# Reading the interface between a minibinder and RimM

The starting design is an 86-residue minibinder with a helical body and a long, charged tail. Its target is ribosome maturation factor RimM from Alkalibaculum.

Target sequence: MNEKLIVGKIGAPHGIKGEIKVFPLTDDPSRFEALRKVYVKSKEDYEEFEISSVKYNGPHLILKLEEINDRNDADRLKNKYLEISREDGISLEEDEYYIVDLIGLEVYEDGVKLGVLKDVISTGGTDLYEIQTEEKIMLVPAVSQYILKIDMDNRRIEASIPEGLKEL

Starting binder sequence: DDPDDEIERIAELLLLLSILLSAVARRAGDDDEARRIIAQILEAAKSADNPEDILKLVQSAYKLYRPIRRRNDDDGPETDYYRRRR

Folding the sequences together gives this model.
């Protein structure tokens, strides 16, 4: 199991002082302001960095990492993923969940088990739940009209799924 | 209300298709074949007027999504949190 969570993709260097462009892979780019320790995978190990500043620039962020102080050093990180420790994830509000914690939950409708959540297909907007039934896959938009309750204590998802979506 | 059941099913499937195509496009990157297939699905959607035809397009998009995910598996899992909105 990965102990790290990918939170962004590193782009080209920004400026000459080692700043890097980062394209967020999260719904809320402001979370980067709370991050301190971040990681970049190098073969089978991780290189650790500390964020010293975050700036916003349209669709991407400009990060300064304390260990990266010139353009050449920033350039070696290009096209790599920026990751955080699982323990360093932000506190989730009551209706927020990490995708890895949702996978495997049983999906029920009116007391009847329909299947198990196999994956969440992320889009940057409305996501899709990929639900495995005994015979087939259902794809269900993750909207409150269809996904009524996520019960982590009982490891269940309560759903109301239109019949037209049950026949993929 | 009831006379509009087919329209509602079409709307539900078009919503699903649009969301799924966003996911495929996001993951496809520079894959020209995937981008061409997305364009073909979008063109076919213009003339789809029944749930069965739209469902076939959804199936095509889903088949395309799964191979793209396999091609990118050396980058690690999609990471962040899911927020359920009310």
């Amino acid at each position: 199991m990965n102990e790290k969570l990918i939170v962004g993709k590193i782009g080209a260097p920004h400026g000459i002082k080692g700043e890097i462009k980062v394209f967020p892979l999260t719904d809320d780019p402001s979370r980067f302001e709370a991050l301190r320790k971040v990681y970049v995978k190098s073969k089978e190990d991780y290189e650790e960095f500390e964020i010293s500043s975050v700036k916003y620039n349209g669709p991407h962020l400009i990060l300064k990492l304390e260990e990266i102080n010139d353009r050449n050093d920033a350039d070696r990180l290009k096209n790599k993923y920026l990751e955080i420790s699982r323990e360093d994830g932000i506190s989730l509000e009551e209706d927020e969940y990490y995708i890895v914690d949702l996978i495997g939950l049983e999906v029920y409708e009116d007391g009847v088990k329909l299947g198990v959540l196999k994956d969440v297909i992320s889009t940057g907007g409305t996501d899709l739940y990929e639900i495995q039934t005994e015979e087939k896959i259902m794809l269900v938009p993750a909207v409150s009209q269809y996904i009524l309750k996520i019960d982590m204590d009982n490891r269940r998802i309560e759903a109301s799924i239109p019949e037209g979506l049950k026949e993929l | 209300d009831d006379p509009d059941d087919e329209i509602e099913r079409i709307a539900e499937l078009l919503l699903l298709l649009s969301i799924l195509l966003s996911a495929v496009a996001r993951r496809a990157g520079d894959d020209d074949e995937a981008r061409r297939i997305i364009a073909q699905i979008l063109e076919a959607a213009k003339s789809a007027d029944n749930p069965e035809d739209i469902l076939k397009l959804v199936q095509s998009a889903y088949k395309l999504y799964r191979p793209i995910r396999r091609r990118n598996d050396d980058d690690g899992p999609e990471t962040d949190y899911y927020r359920r909105r009310r």

In the binder's first helix, Leu16, Ile19 and Leu20 gather around the target's Leu128. In its third helix, Leu55 rests on target Leu168, Tyr62 hydrogen-bonds to target Glu130, and Tyr65 lies against target Ile121, while Arg69 forms salt bridges with target Asp119 and Glu130. The tail reaches farther, placing binder Tyr81 against target Ile90 and Tyr98.

All structures and binding changes here are computed, and none has been checked by measurement. Each candidate is built on, and compared with, the best design so far, called the reference. Substitutions always refer to the binder.

## Ala23 to Thr, Tyr65 to Lys and Tyr81 to Phe

Carrying these substitutions, the binder is predicted to hold the target far more weakly than the reference does. No reliable pose emerges. Lys65 puts a charge where a ring lay against target Ile121, a plausible cost, but the changes in the first helix and tail could also contribute.

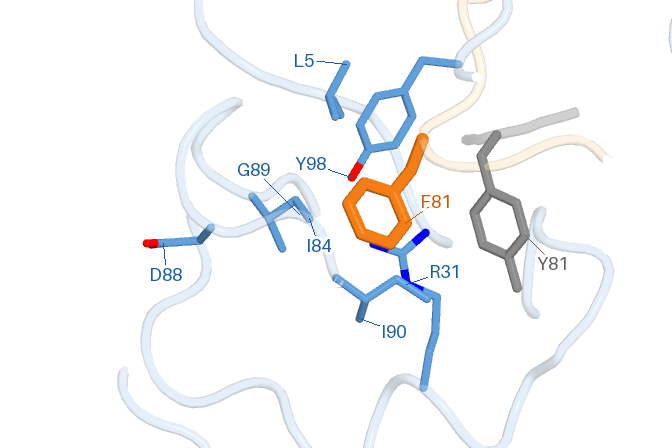
Tyr81 to Phe on the earlier pose near target Ile90 and Tyr98, with the old side chain gray, the new one orange and target residues blue. These views use one predicted model apiece and draw its polar contacts as dashes; the description keeps to bonds found in a majority of the models.

## Ile19 to Asn

There is reason to expect that Ile19 to Asn makes binding much weaker. Isoleucine sits against target Thr126, Leu128 and Pro141, whereas asparagine turns to hydrogen-bond with the backbone of target Thr123. That bond apparently cannot repay the lost hydrophobic contact.

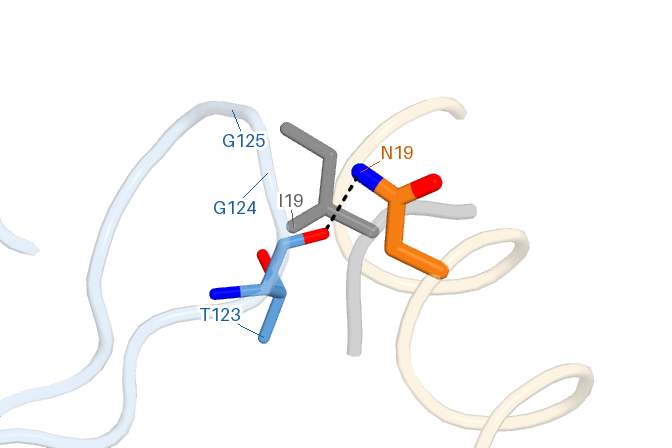
Ile19 to Asn near target Thr123, Gly124 and Gly125.

## Leu20 to Tyr

If the binder is given Leu20 to Tyr, it is predicted to bind worse. Tyrosine keeps the contact with target Leu128, reaches Leu139 and Leu168, and hydrogen-bonds to the Leu139 backbone. But the pose shifts, and binder Leu16 loses target Leu128 and Leu139. The larger ring seems to gain contacts at its neighbor's expense.

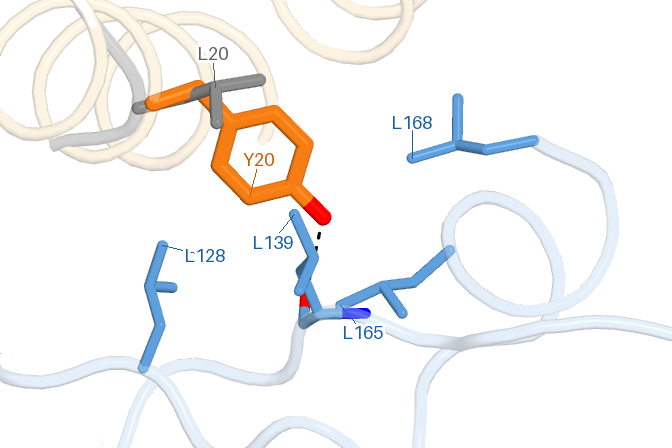
Leu20 to Tyr among target Leu128, Leu139, Leu165 and Leu168.

## Ala23 to Gln, Tyr62 to Leu and Arg84 to Asn

The predicted effect of this trio is strongly unfavorable, and the binder's placement becomes uncertain. Leucine cannot make Tyr62's hydrogen bond to target Glu130, and asparagine is shorter than the arginine that reached target Ile150. Either may matter, as may the added bulk at position 23.

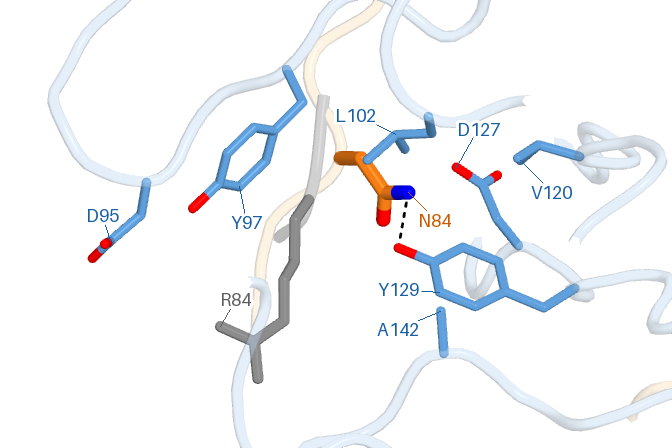
Arg84 to Asn near target Asp95, Tyr97 and Asp127.

## Thr79 to Ile

With Thr79 to Ile, predicted affinity is roughly maintained. This tail residue only grazes target Leu25 before and target Ile6 afterward, so the greasier side chain probably finds little to bury itself against.

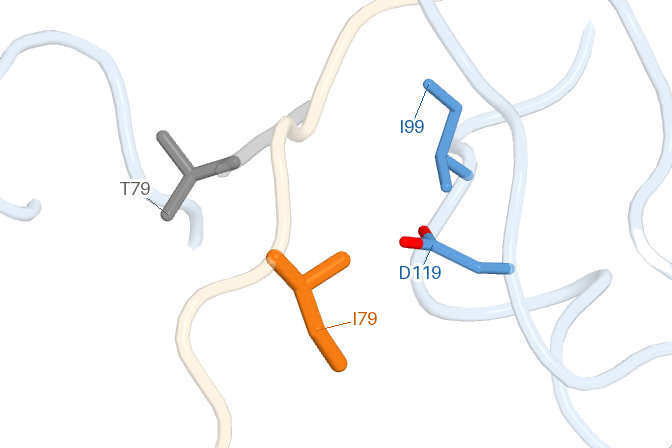
Thr79 to Ile with target Ile99 and Asp119.

## Glu12 to Arg, Tyr65 to Met and Asp80 to Glu

With these in place, the binder is expected to bind much worse. Position 12 still touches target Pro162, position 65 still touches target Ile121, and position 80 remains peripheral. The pose shifts and binder Tyr62 loses target Ile137, but the contacts do not clearly explain so large a drop.

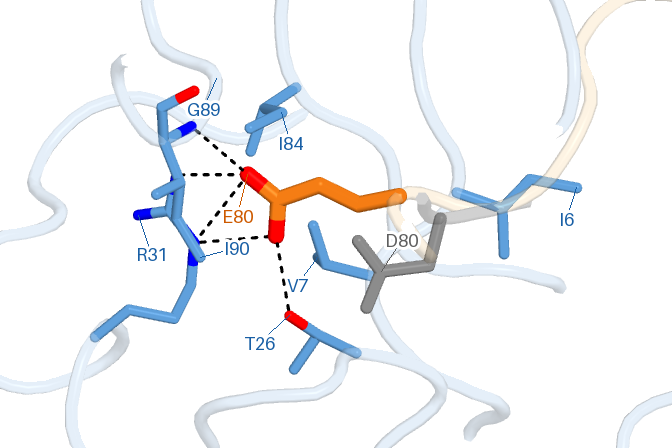
Asp80 to Glu near target Val7, Thr26 and Arg31.

## Arg26 to Met, Tyr65 to Glu and Asp80 to His

This candidate's modelled interaction is far weaker than the reference's, with no dependable pose. Arg26 had rested on target Thr123, and Glu65 would bring an acid to the hydrophobic target Ile121. Every replacement of Tyr65 so far accompanies a large loss, though never as the only change.

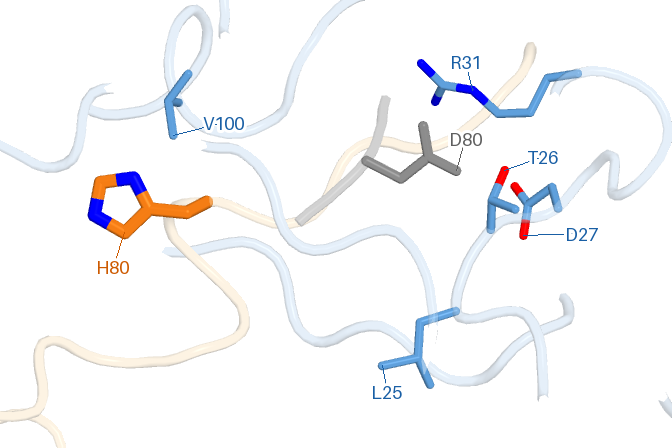
Asp80 to His on the earlier pose, near target Thr26, Asp27 and Arg31.

## Leu20 to His, Ala23 to Phe and Leu55 to Arg

We can expect these substitutions to weaken binding greatly. Again the binder finds no convincing placement. The leucines that met target Leu128 and Leu168 become polar, while a large ring replaces an alanine just brushing target residues 121 to 123. Lost hydrophobic contact and crowding are both possible causes.

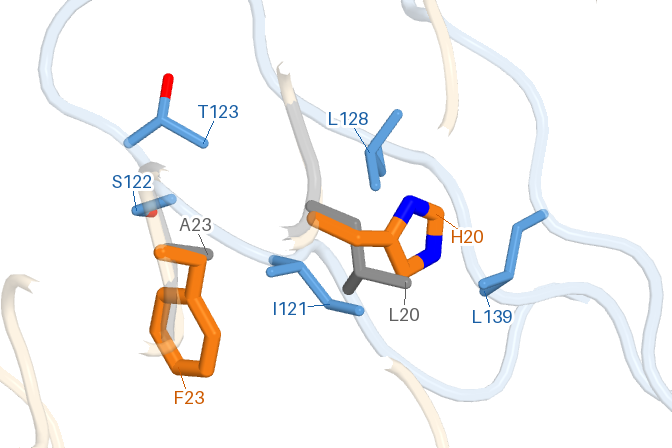
Ala23 to Phe and Leu20 to His on the earlier pose, near target Ile121, Thr123 and Leu128.

## Arg9 to Gln, Leu16 to Val and Arg83 to Ser

Given these substitutions, the binder is predicted to bind better, and it becomes the reference. Position 9 has no steady contact either way. Val16 keeps target Leu128, Leu139 and Leu165 and adds Pro141. Ser83 gives up a salt bridge with target Glu96 for a hydrogen bond to Asp127 and backbone pairing with Tyr97.

Binder Glu78 also pairs its backbone with target Ile6. A better-seated tail may explain the gain, although no single substitution can take the credit.

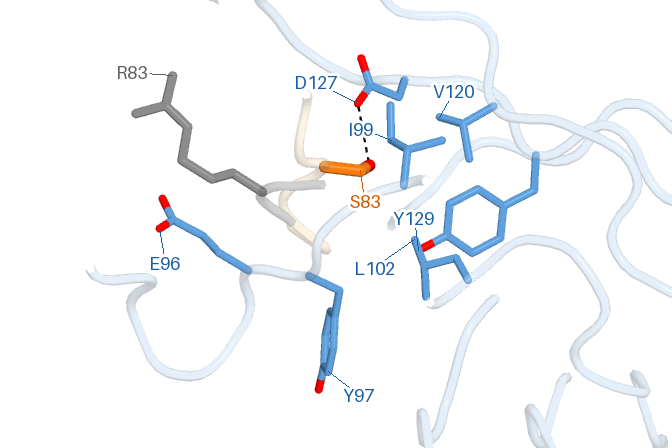
Arg83 to Ser near target Glu96, Tyr97 and Asp127.

## Glu12 to Asp, Tyr81 to Lys and Arg86 to Pro

The computed effect here is essentially null. Asp12 gains a hydrogen bond to target Tyr146, and Pro86 trades backbone bonding with target Ala142 for Ser144. Lys81 loses the tyrosine's contacts with target Leu25, Thr26 and Asp27 but keeps its backbone bond to Ile99. Gains and losses may cancel, and the reference stays.

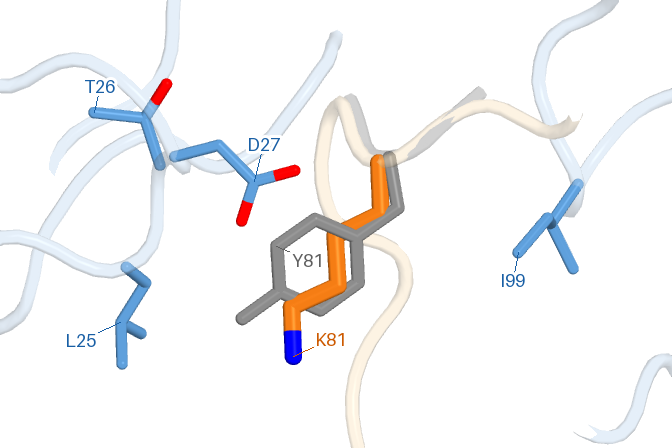
Tyr81 to Lys beside target Leu25, Thr26, Asp27 and Ile99.

## Thr79 to Met, Asp80 to Asn and Arg86 to Thr

With this set, predicted affinity holds about level. In the reference, Asp80 hydrogen-bonds to target Thr26 and forms a salt bridge with Arg31, and Asn80 does neither. Met79 leaves target Ile6, while Thr86 retains the backbone bond to target Ala142. The contacts do not explain why these losses cost so little.

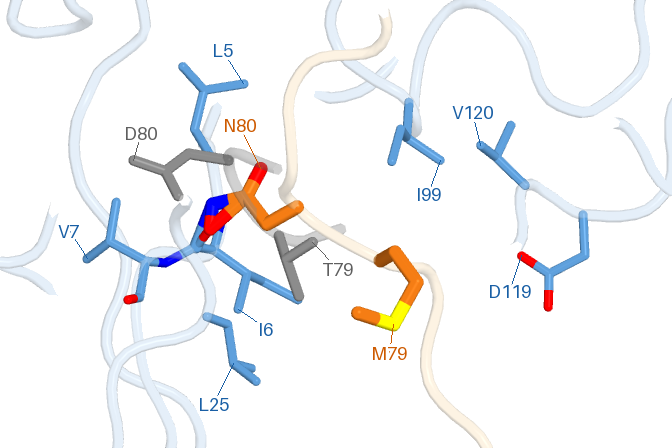
Asp80 to Asn and Thr79 to Met near target Ile6, Leu25 and Ile99.

## Ile19 to Asn on the updated reference

With Ile19 to Asn in this setting, the binder is expected to bind far worse. Asparagine again abandons target Thr126, Leu128 and Pro141 for Thr123, and this time the pose shifts. The same result in two backgrounds suggests that this spot needs a hydrophobic side chain.

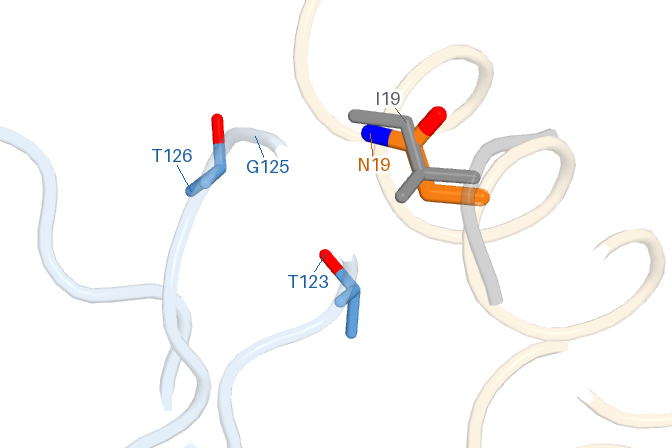
Ile19 to Asn near target Thr123, Gly125 and Thr126.

## Leu20 to Lys, Gly76 to Ala and Tyr81 to Arg

Carrying these changes, the binder forms a weaker predicted interaction than the reference. Lys20 leaves target Leu128 to hydrogen-bond with the backbones of Ile137 and Leu168, and binder Val16 loses Leu128 too. Ala76 makes no steady contact, while Arg81 gains a salt bridge with target Asp27. As with Tyr20, disturbed packing around Leu128 may outweigh new polar bonds.

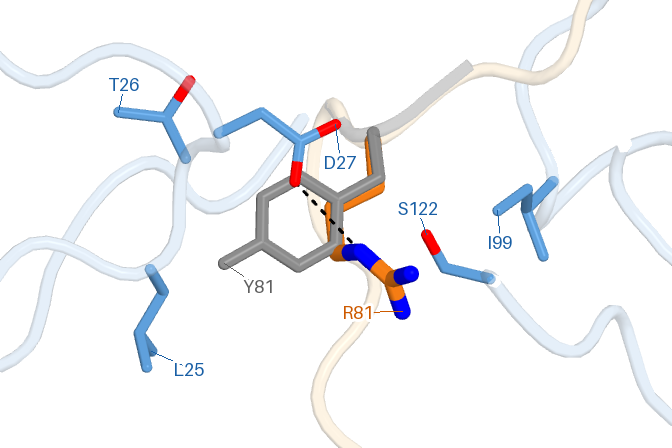
Tyr81 to Arg near target Leu25, Asp27 and Ile99.

## Gly76 to Asn

There is reason to expect that Gly76 to Asn strengthens binding, so it is carried forward. Like the glycine, asparagine only skims target Ile6 and the target's own Tyr81. Nearby, however, binder Asp73 gains a salt bridge with target Lys9 and contact with Leu25. The benefit may be indirect, coming through the shape of the loop.

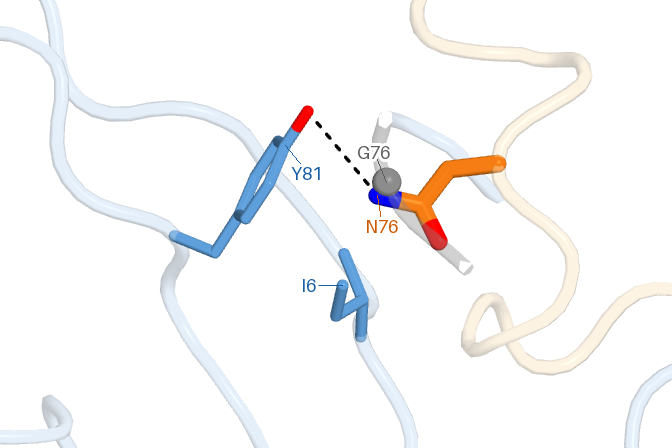
Gly76 to Asn beside target Ile6 and Tyr81.

## Glu78 to Asn, Asp80 to Glu and Tyr81 to Lys

If the binder receives these substitutions, it is predicted to bind better, and all three join the reference. Asn78 keeps its backbone bond to target Ile6 and adds hydrogen bonds to Asn2 and the Lys4 backbone. The longer Glu80 retains the salt bridge with target Arg31 while reaching Ile90 and Tyr98. Lys81 stays against target residues 25 to 27 and paired with Ile99.

Glu80 and Lys81 each appeared earlier in candidates that brought no gain, so their value may depend on their neighbors.

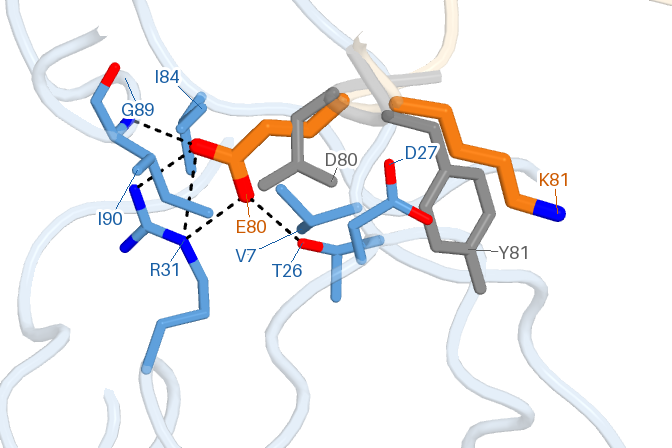
Asp80 to Glu and Tyr81 to Lys near target Thr26, Asp27, Arg31 and Ile90.

## Arg26 to Lys, Glu80 to Arg and Lys81 to Leu

The modelled effect of this combination is sharply unfavorable. Lys26 loses the arginine's hydrogen bond to the target Ser122 backbone. Arg80 leaves the site by target Arg31, where like charges would repel, for a salt bridge with Asp119. Leu81 moves to target Leu5 and Tyr98, and binder Asn78 loses its backbone bond to Ile6, suggesting a dislodged tail.

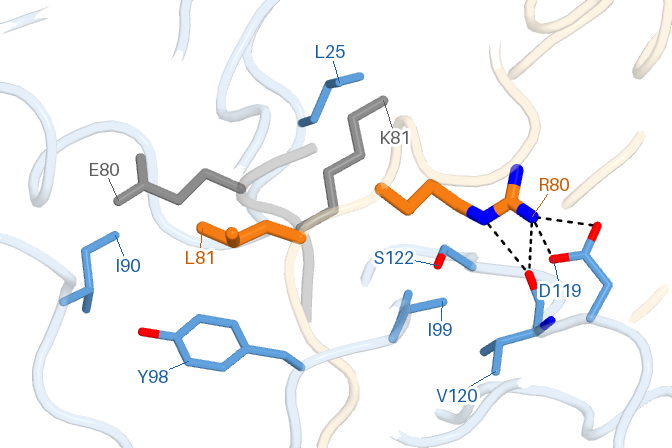
Glu80 to Arg and Lys81 to Leu near target Tyr98, Ile99 and Asp119.

## Glu80 to Leu, Lys81 to Leu and Arg86 to Tyr

With these substitutions, predicted affinity falls steeply. Both leucines merely brush target Tyr98, losing the salt bridge to Arg31 and the backbone bond to Ile99. Tyr86 has no steady contact where arginine held target Gly125, Thr126 and Ala142. Together, these greasier side chains seem unable to keep the tail seated.

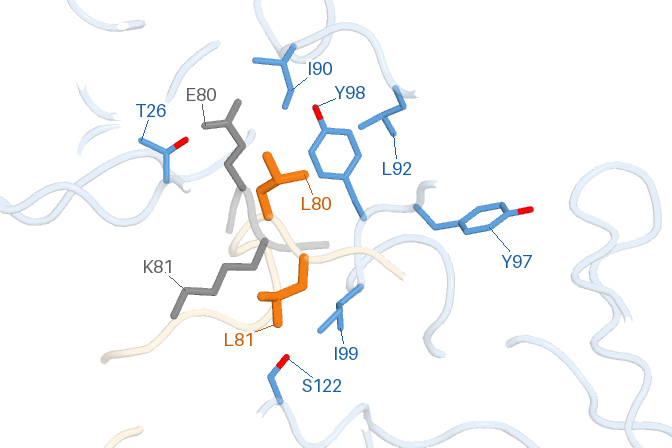
Glu80 to Leu and Lys81 to Leu near target Thr26, Ile90 and Tyr98.

## What the predictions favor for RimM

The best design combines Arg9 to Gln, Leu16 to Val, Gly76 to Asn, Glu78 to Asn, Asp80 to Glu, Tyr81 to Lys and Arg83 to Ser. It is predicted to bind far better than the start, with a confidently modelled interface.

Final binder sequence: DDPDDEIEQIAELLLVLSILLSAVARRAGDDDEARRIIAQILEAAKSADNPEDILKLVQSAYKLYRPIRRRNDDDNPNTEKYSRRR

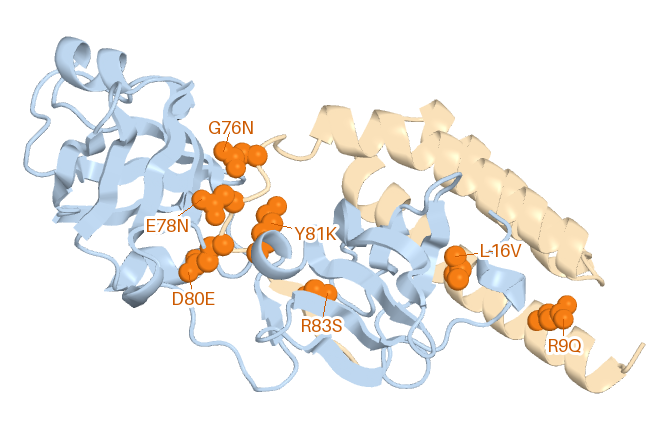
The final complex, with the target pale blue, the binder pale orange and side chains that differ from the start as orange spheres.

The predictions favor aliphatic side chains at binder positions 16, 19 and 20, covering the target's patch of Leu128, Leu139 and Pro141. Ile19 has the clearest support, followed by Leu20. Binder Leu55, Tyr62, Tyr65 and Arg26 are worth keeping, though they were only changed in groups.

In the tail, the predictions favor polar residues that accompany backbone pairing with target Ile6, Tyr97 and Ile99: asparagine at 76 and 78, glutamate at 80 facing target Arg31, lysine at 81 and serine at 83. Of these, only Asn76 was tested alone.

The changes to avoid are polar or bulky replacements near target Leu128 and, more tentatively, larger residues at binder position 23, arginine at 80, or leucines at 80 and 81. In these models, a new hydrogen bond or salt bridge seldom makes up for disturbing the packing already in place.